How does a small protein domain hold a surface that mixes charge with grease? The target here is an SprT-like domain-containing protein from the Microgenomates group, and the binder is a nanobody, a single antibody domain that makes contact mainly through three loops, CDR1 to CDR3. On the target, helical residues R10, S13, I14, N17 and R18 lie near the acidic D68 and D71, while L111, G112, H113 and T116 offer a less charged patch. A binder must match charges in one place and fill space in another. Every structure and every outcome below is computed by a prediction model; none is measured in an assay.

Target sequence: MRTNLYLSKRLDSIWENRFFDVPRKNKIDIRFGRAANYRFGSIRYCYNDRSVRITINGRFQDEKYPDDIIDHTISHELCHYAHGFPTPGPRLSRYPHRGGIIDKEMTKRGLGHLITFYKSWVKAYIKSI

Starting nanobody: QVQLQESGGGLVQAGGSLRLSCKASGIVSRIKVTTWYRQAPGKERELVALIYRGGITFTVDSVKGRFTISRDNVQNTVYLEMNNLKPEDTAVYYCNALRSVGEPDYWGQGTQVTVSS

Modelled complex:
Amino acid sequence: MRTNLYLSKRLDSIWENRFFDVPRKNKIDIRFGRAANYRFGSIRYCYNDRSVRITINGRFQDEKYPDDIIDHTISHELCHYAHGFPTPGPRLSRYPHRGGIIDKEMTKRGLGHLITFYKSWVKAYIKSI
Amino acid sequence: QVQLQESGGGLVQAGGSLRLSCKASGIVSRIKVTTWYRQAPGKERELVALIYRGGITFTVDSVKGRFTISRDNVQNTVYLEMNNLKPEDTAVYYCNALRSVGEPDYWGQGTQVTVSS
């Protein structure tokens, strides 16, 4: 079962290698949240201590889910942080999510394989739930 | 530690075919994904096709049915077979090797593909 320490290590590694141009202006907290069918992650600003919390869908604590969905979700939220807008992370939708700006940003950062992974994986995931 | 050399580009008439090669050398055993990107003048670099170590492939919709990515594990070479080429396929094509999102990528120098009408 994946831990919050697992998430912290992956966040730091992705940030250092793919988001090195994005300064960490806030204290960053990452953790698993509740298990959900459709919301894979979120990012929010905590006004009381000026920290930022990244929450990953608690369903993905189970190691049967590939690391690539964790990496995709983290990278998606880091793109939002870089753009200055803590917004909900990638989520399942009946029509394509309007993440074209984020997809382009991830591709520029060498994360294009996560975009192709996500698009294919989501189809299988929908069938399995 | 990984070096990539692209080849096979050139000038071709619309409707023609080319086969690009990306030969990997050095410590190649940990490459997870090899990706072909392309960049036309004045445009952003875009993903064209990729192949995972396990053989699973993806090709973007704009070239699906025309481009095929494949790998020769003996030669450590990834190919992009391009058929029914169109002027809009004109670009510099780059090979990229990824071992992990937590490590730097490796890039080739690129190979020019020019499709005349």
């Amino acid at each position: 079962m994946r831990t919050n320490l697992y998430l912290s290590k992956r966040l730091d590694s992705i940030w250092e290698n793919r988001f090195f141009d994005v300064p960490r202006k806030n204290k960053i907290d990452i953790r698993f949240g509740r298990a959900a069918n459709y919301r894979f992650g979120s990012i929010r600003y905590c006004y009381n201590d000026r920290s930022v919390r990244i929450t990953i869908n608690g369903r993905f604590q189970d190691e049967k889910y590939p690391d690539d969905i964790i990496d995709h979700t983290i990278s998606h939220e880091l793109c939002h942080y870089a753009h200055g807008f803590p917004t909900p992370g990638p989520r399942l939708s009946r029509y394509p999510h309007r993440g074209g700006i984020i997809d382009k940003e991830m591709t520029k950062r060498g994360l294009g394989h996560l975009i192709t992974f996500y698009k294919s994986w989501v189809k299988a995931y929908i069938k399995s739930i | 530690q990984v070096q990539l050399q692209e080849s096979g580009g050139g000038l071709v008439q619309a409707g023609g075919s080319l086969r690009l090669s990306c030969k990997a050398s050095g410590i190649v055993s940990r490459i997870k994904v090899t990706t072909w990107y392309r960049q036309a003048p004045g445009k952003e670099r875009e993903l064209v096709a990729l192949i995972y170590r396990g053989g699973i492939t993806f090709t973007v919709d704009s070239v699906k049915g025309r481009f095929t990515i494949s790998r020769d594990n003996v030669q450590n070479t990834v190919y992009l077979e391009m058929n029914n080429l169109k002027p809009e396929d004109t670009a510099v094509y780059y090979c990229n090797a990824l071992r992990s999102v937590g490590e730097p990528d490796y890039w080739g120098q690129g190979t020019q593909v020019t499709v005349s009408s």

Residues are numbered sequentially along each chain, not by an antibody scheme. In the starting model, the binder's K32 (CDR1) forms a salt bridge with the target's D68, and D105 (CDR3) forms one with R18. Binder residues V33, L50 and L98 pack against H113, V101 packs on I14, D71 and L111, and the backbone of CDR3 hydrogen-bonds to N17 and R18. This design is the first baseline.

The first round pairs L50F in CDR2 with G102L in CDR3. L50 packs on H113 and T116; G102 has no side chain and offers only a backbone hydrogen bond to N17. Affinity for the target after L50F and G102L: predicted to be improved, so the pair becomes the new baseline. F50 now reaches G112 as well as H113 and T116, and L102 packs on R10, S13 and I14 while keeping the backbone bond. Added nonpolar surface at both positions probably helps, though the round cannot divide the credit.

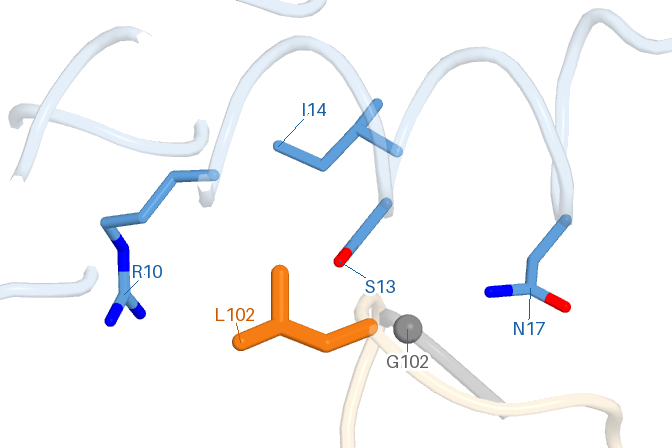
Close-up of G102L, with the old side chain in gray, the new one in orange and target residues R10, S13, I14 and N17 in blue. Throughout, dashed lines are the polar contacts of just the one model drawn; only those that persist from model to model count as bonds in the text.

The next round combines F50I with L102S. F50 covers G112, H113 and T116, and L102 packs on R10, S13 and I14. Mutant F50I, L102S; the target binding is predicted to be greatly diminished, and the baseline stays. The model finds no reliable placement for either new side chain. Both are smaller than the ones they replace, so lost packing is a reasonable inference.

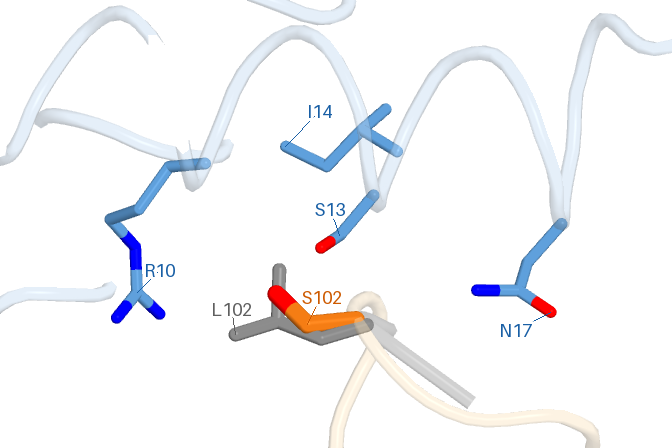
Close-up of L102S near target residues R10, S13, I14 and N17.

Now Y52D in CDR2 is tried with L102H. Y52 packs on H113 and its side chain hydrogen-bonds to that residue's backbone; L102 makes the contacts just described. Introduced into the running best, Y52D with L102H produces a predicted gain in binding to the target, and both mutations are carried forward. D52 has no steady contact with the target. H102 still packs on R10, S13 and I14, adds D71, and hydrogen-bonds to R10, S13 and D71, with its backbone still bonded to N17. The likely benefit is a side chain that both fills space and offers polarity, but what Y52D contributes is unresolved.

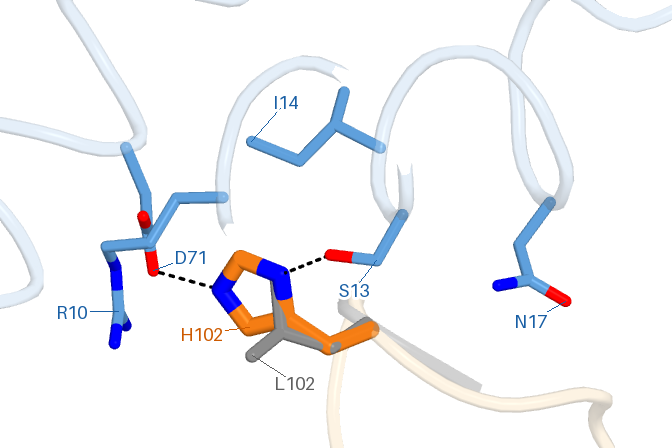
Close-up of L102H near target residues R10, S13, I14, N17 and D71.

H102Y and D105E come next. H102 holds its polar and packing contacts around R10, S13 and D71, while D105 pairs with R18. The predicted verdict on H102Y with D105E is strongly reduced binding, and the baseline is kept. Neither new side chain is placed with confidence. Glutamate retains the negative charge, so lost charge is not the explanation; tyrosine's greater size may be part of it.

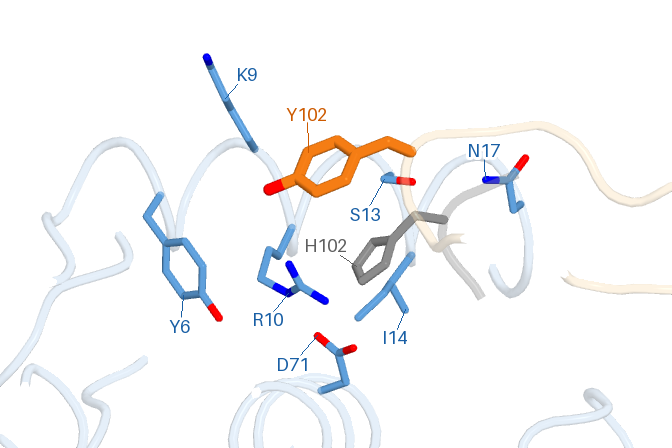
Close-up of H102Y near target residues Y6, K9, R10, S13, I14, N17 and D71.

Another round joins L98Y to D105Y, both in CDR3. L98 packs on H113, and D105 again supplies the salt bridge to R18. What happens to binding with L98Y and D105Y is that it is predicted to go down sharply, so neither is adopted. The modelled positions are unreliable. Tyrosine at 105 cannot replace aspartate's negative charge opposite R18, a plausible cost, but L98Y changes at the same time.

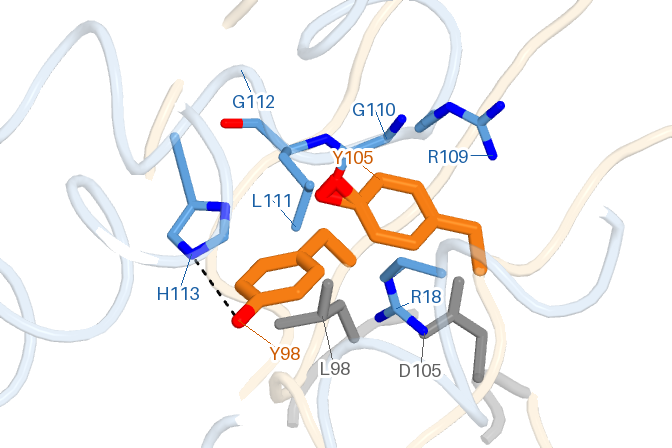
Close-up of L98Y and D105Y near target residues R18, R109, G110, L111, G112 and H113.

K32Y in CDR1 is then paired with H102F. K32 forms the salt bridge with D68, and H102 is the polar residue facing R10, S13 and D71. Affinity for the target after K32Y and H102F: predicted to be greatly reduced, leaving the baseline as it was. No dependable pose emerges for either residue. Phenylalanine cannot make histidine's side-chain hydrogen bonds, and tyrosine lacks lysine's positive charge; either loss could matter.

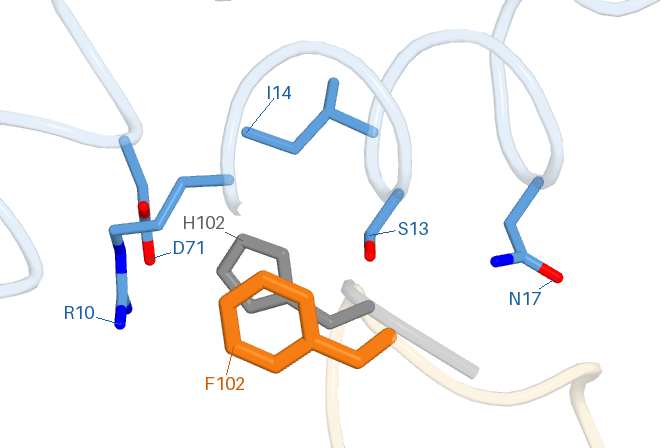
Close-up of H102F near target residues R10, S13, I14, N17 and D71.

The following round makes I56V in CDR2 and P104T in CDR3. I56 packs on T116, and P104 makes only slight contact with N17. Mutant I56V, P104T; the target binding is predicted to be preserved, about level with the baseline, which is retained. V56 still packs on T116, as expected of a similar nonpolar side chain. T104 hydrogen-bonds to N17 through both backbone and side chain, yet the contacts do not show why this brings no gain.

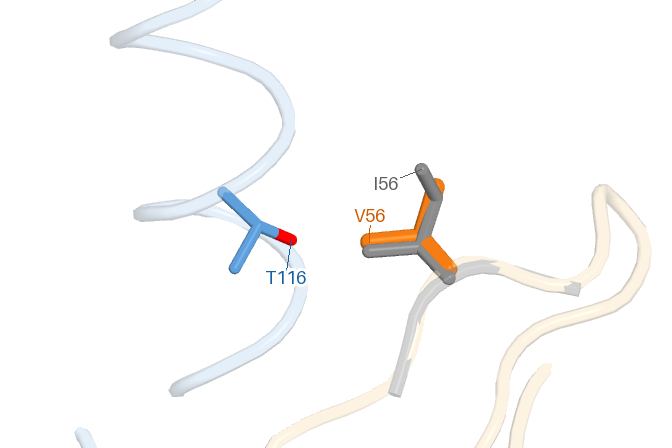
Close-up of I56V near target residue T116.

I56L and L98R are tested together. I56 touches T116, and L98 packs on H113. Introduced into the running best, I56L with L98R produces a large predicted loss in binding to the target, and the baseline stands. L56 keeps its contact. R98 still packs on H113 and even hydrogen-bonds to it and to the backbone of G110, but it also brings a positive charge close to the target's R18. That repulsion is a likely penalty.

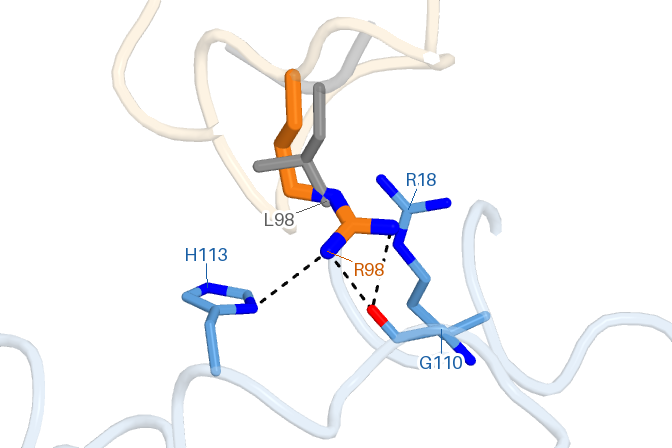
Close-up of L98R near target residues R18, G110 and H113.

S100N is next, alongside H102F. S100 bonds to R18 through its backbone; H102 has the contacts already described. The predicted verdict on S100N with H102F is much reduced binding, so the baseline does not change. N100 keeps its backbone bond. F102 still packs on R10, S13 and I14 and keeps the backbone bond to N17, but it loses the side-chain hydrogen bonds and the contact with D71. Missing polarity is the simplest inference.

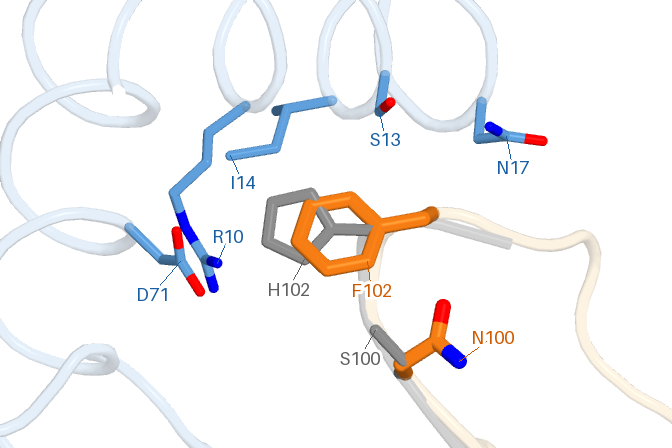
Close-up of H102F and S100N near target residues R10, S13, I14, N17 and D71.

The same two positions are revisited with S100Y and H102V, where S100 gives its backbone bond to R18 and H102 its polar cluster. What happens to binding with S100Y and H102V is that it is predicted to fall steeply, and the baseline remains. Y100 hardly reaches R18, and V102 packs only on R10 and S13, though its backbone still bonds to N17. Valine is smaller than histidine and nonpolar, which fits the weaker contact, but S100Y may share the blame.

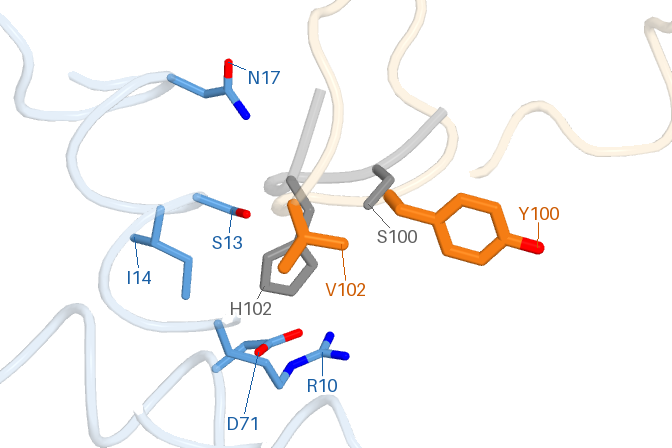
Close-up of H102V and S100Y near target residues R10, S13, I14, N17 and D71.

K32Y returns, this time with E103L in CDR3. K32 pairs with D68, while E103 meets R18 only through its backbone. Affinity for the target after K32Y and E103L: predicted to be essentially unchanged, and the baseline is kept. Y32 hydrogen-bonds to D68 and packs on H113, and L103 preserves the backbone bond. Tyrosine's polar, aromatic side chain seems able to stand in for lysine here, which makes H102F the likelier source of trouble in the earlier K32Y round.

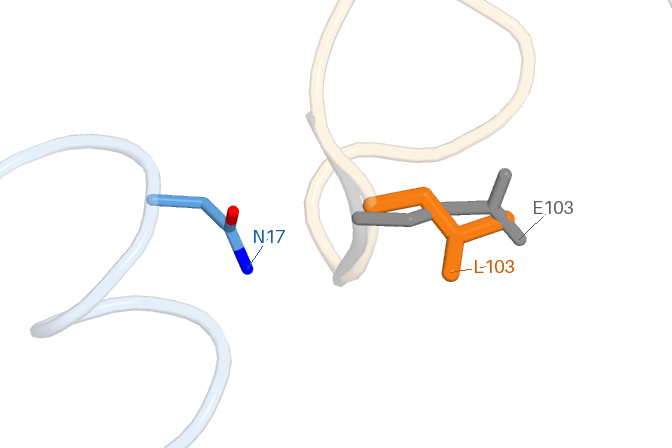
Close-up of E103L near target residue N17.

A further round makes F50G and V101Y. F50 packs on G112 and H113; V101 packs on I14, D71 and L111, and its backbone bonds to R18. Mutant F50G, V101Y; the target binding is predicted to be greatly diminished, so the baseline holds. Neither residue has a trustworthy position in the model. Glycine removes the whole aromatic side chain and tyrosine is much bulkier than valine, so either could be at fault.

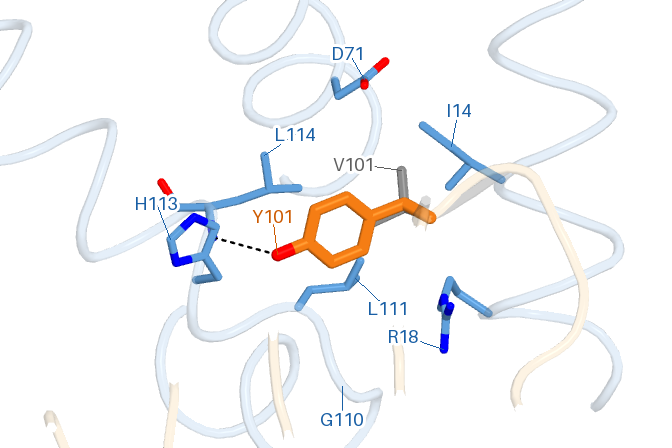
Close-up of V101Y near target residues I14, R18, D71, G110, L111, H113 and L114.

L98W and H102Y follow. L98 packs on H113, and H102 sits among R10, S13 and D71. Introduced into the running best, L98W with H102Y produces a large predicted loss in binding to the target; the baseline is untouched. The model gives no firm placement for either. Both replacements are larger than the originals, so crowding is possible but not shown.

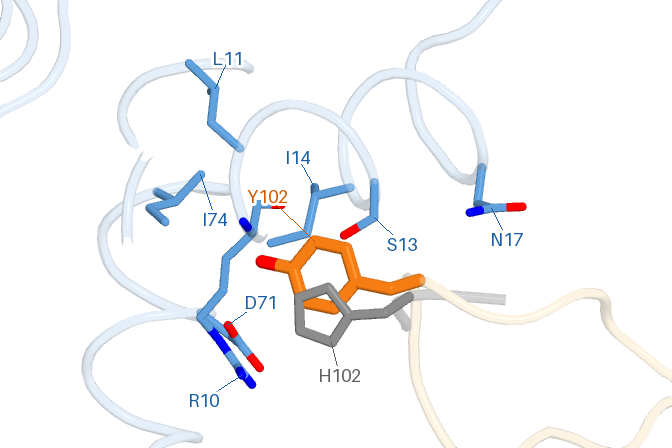
Close-up of H102Y, laid onto the earlier design's pose, near target residues R10, L11, S13, I14, N17, D71 and I74.

L98F is now combined with P104R. L98 again covers H113, while P104 lies at the edge of N17. The predicted verdict on L98F with P104R is far weaker binding, and neither mutation is kept. F98 packs on R18 instead of H113, and R104 packs on N17 and F20. Meanwhile F50 loses G112, I56 loses T116 and F58 loses T107. The larger phenylalanine may not fit where leucine does, though P104R could also disturb the loop.

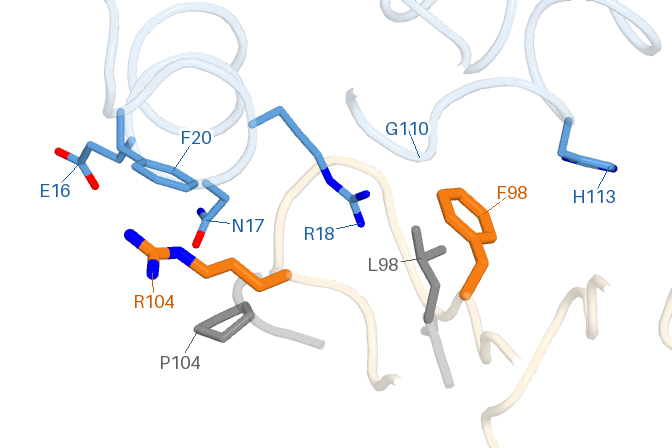
Close-up of L98F and P104R near target residues E16, N17, R18, F20, G110 and H113.

F50Q and P104L are introduced together. F50 packs on G112 and H113, and P104 has only its marginal contact with N17. What happens to binding with F50Q and P104L is that it is predicted to drop severely, so the baseline carries on. Q50 scarcely meets H113, and L104 does no more at N17 than proline did. Replacing a nonpolar aromatic ring with a polar, flexible chain probably sacrifices packing.

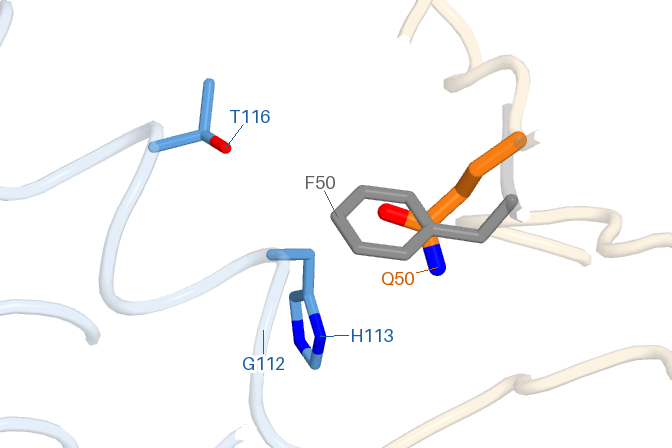
Close-up of F50Q near target residues G112, H113 and T116.

F50Y is paired with H102Y. F50 packs on G112 and H113, and H102 binds around R10, S13 and D71. Affinity for the target after F50Y and H102Y: predicted to be greatly reduced, and the baseline is not replaced. Y50 packs on G112, H113 and T116 and hydrogen-bonds to T116 and the backbone of G112. Y102 keeps hydrogen bonds to R10 and D71 but loses the one to S13, while I56, F58 and V101 each lose a contact nearby. The contacts gained at position 50 make so large a fall hard to explain fully.

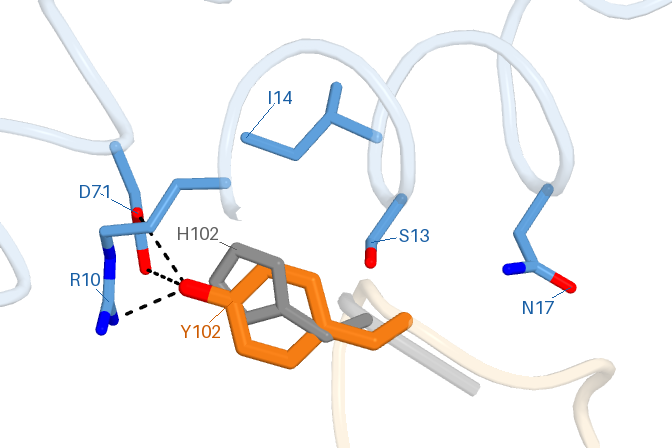
Close-up of H102Y near target residues R10, S13, I14, N17 and D71.

The best design overall is therefore the one carrying L50F, Y52D and G102H relative to the start. It is predicted to bind far better than the starting nanobody, with a confidently modelled interface.

Best design: QVQLQESGGGLVQAGGSLRLSCKASGIVSRIKVTTWYRQAPGKERELVAFIDRGGITFTVDSVKGRFTISRDNVQNTVYLEMNNLKPEDTAVYYCNALRSVHEPDYWGQGTQVTVSS

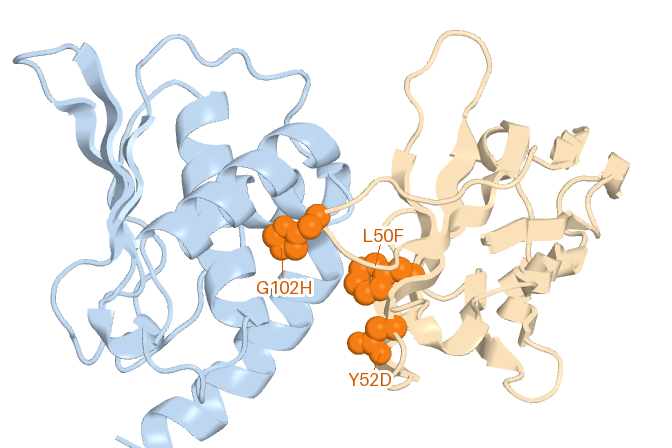
The whole complex, with the target pale blue, the binder pale orange and the side chains that differ from the start shown as orange spheres.

The predictions favor a binder that treats this site as two neighborhoods. Around R10, S13, I14, N17 and D71, position 102 favors histidine, which combines moderate size with polarity. Leucine there is part of an improvement over glycine, but serine, valine, phenylalanine and tyrosine all appear in losing rounds, so neither bulk nor polarity alone seems enough. Around G112 and H113, position 50 favors phenylalanine; isoleucine, glycine, glutamine and tyrosine all coincide with losses, though always beside a second mutation. Leucine at 98 suits H113, and larger or charged replacements are best avoided, especially a positive charge near R18. Keeping V101 for I14, D71 and L111, and D105 for R18, is the cautious choice, since each was changed only in losing pairs. Opposite D68, position 32 appears to accept lysine or tyrosine. Valine at 56, leucine at 103 and threonine at 104 also look tolerable, which makes those positions safer places to vary than 50, 98 or 102.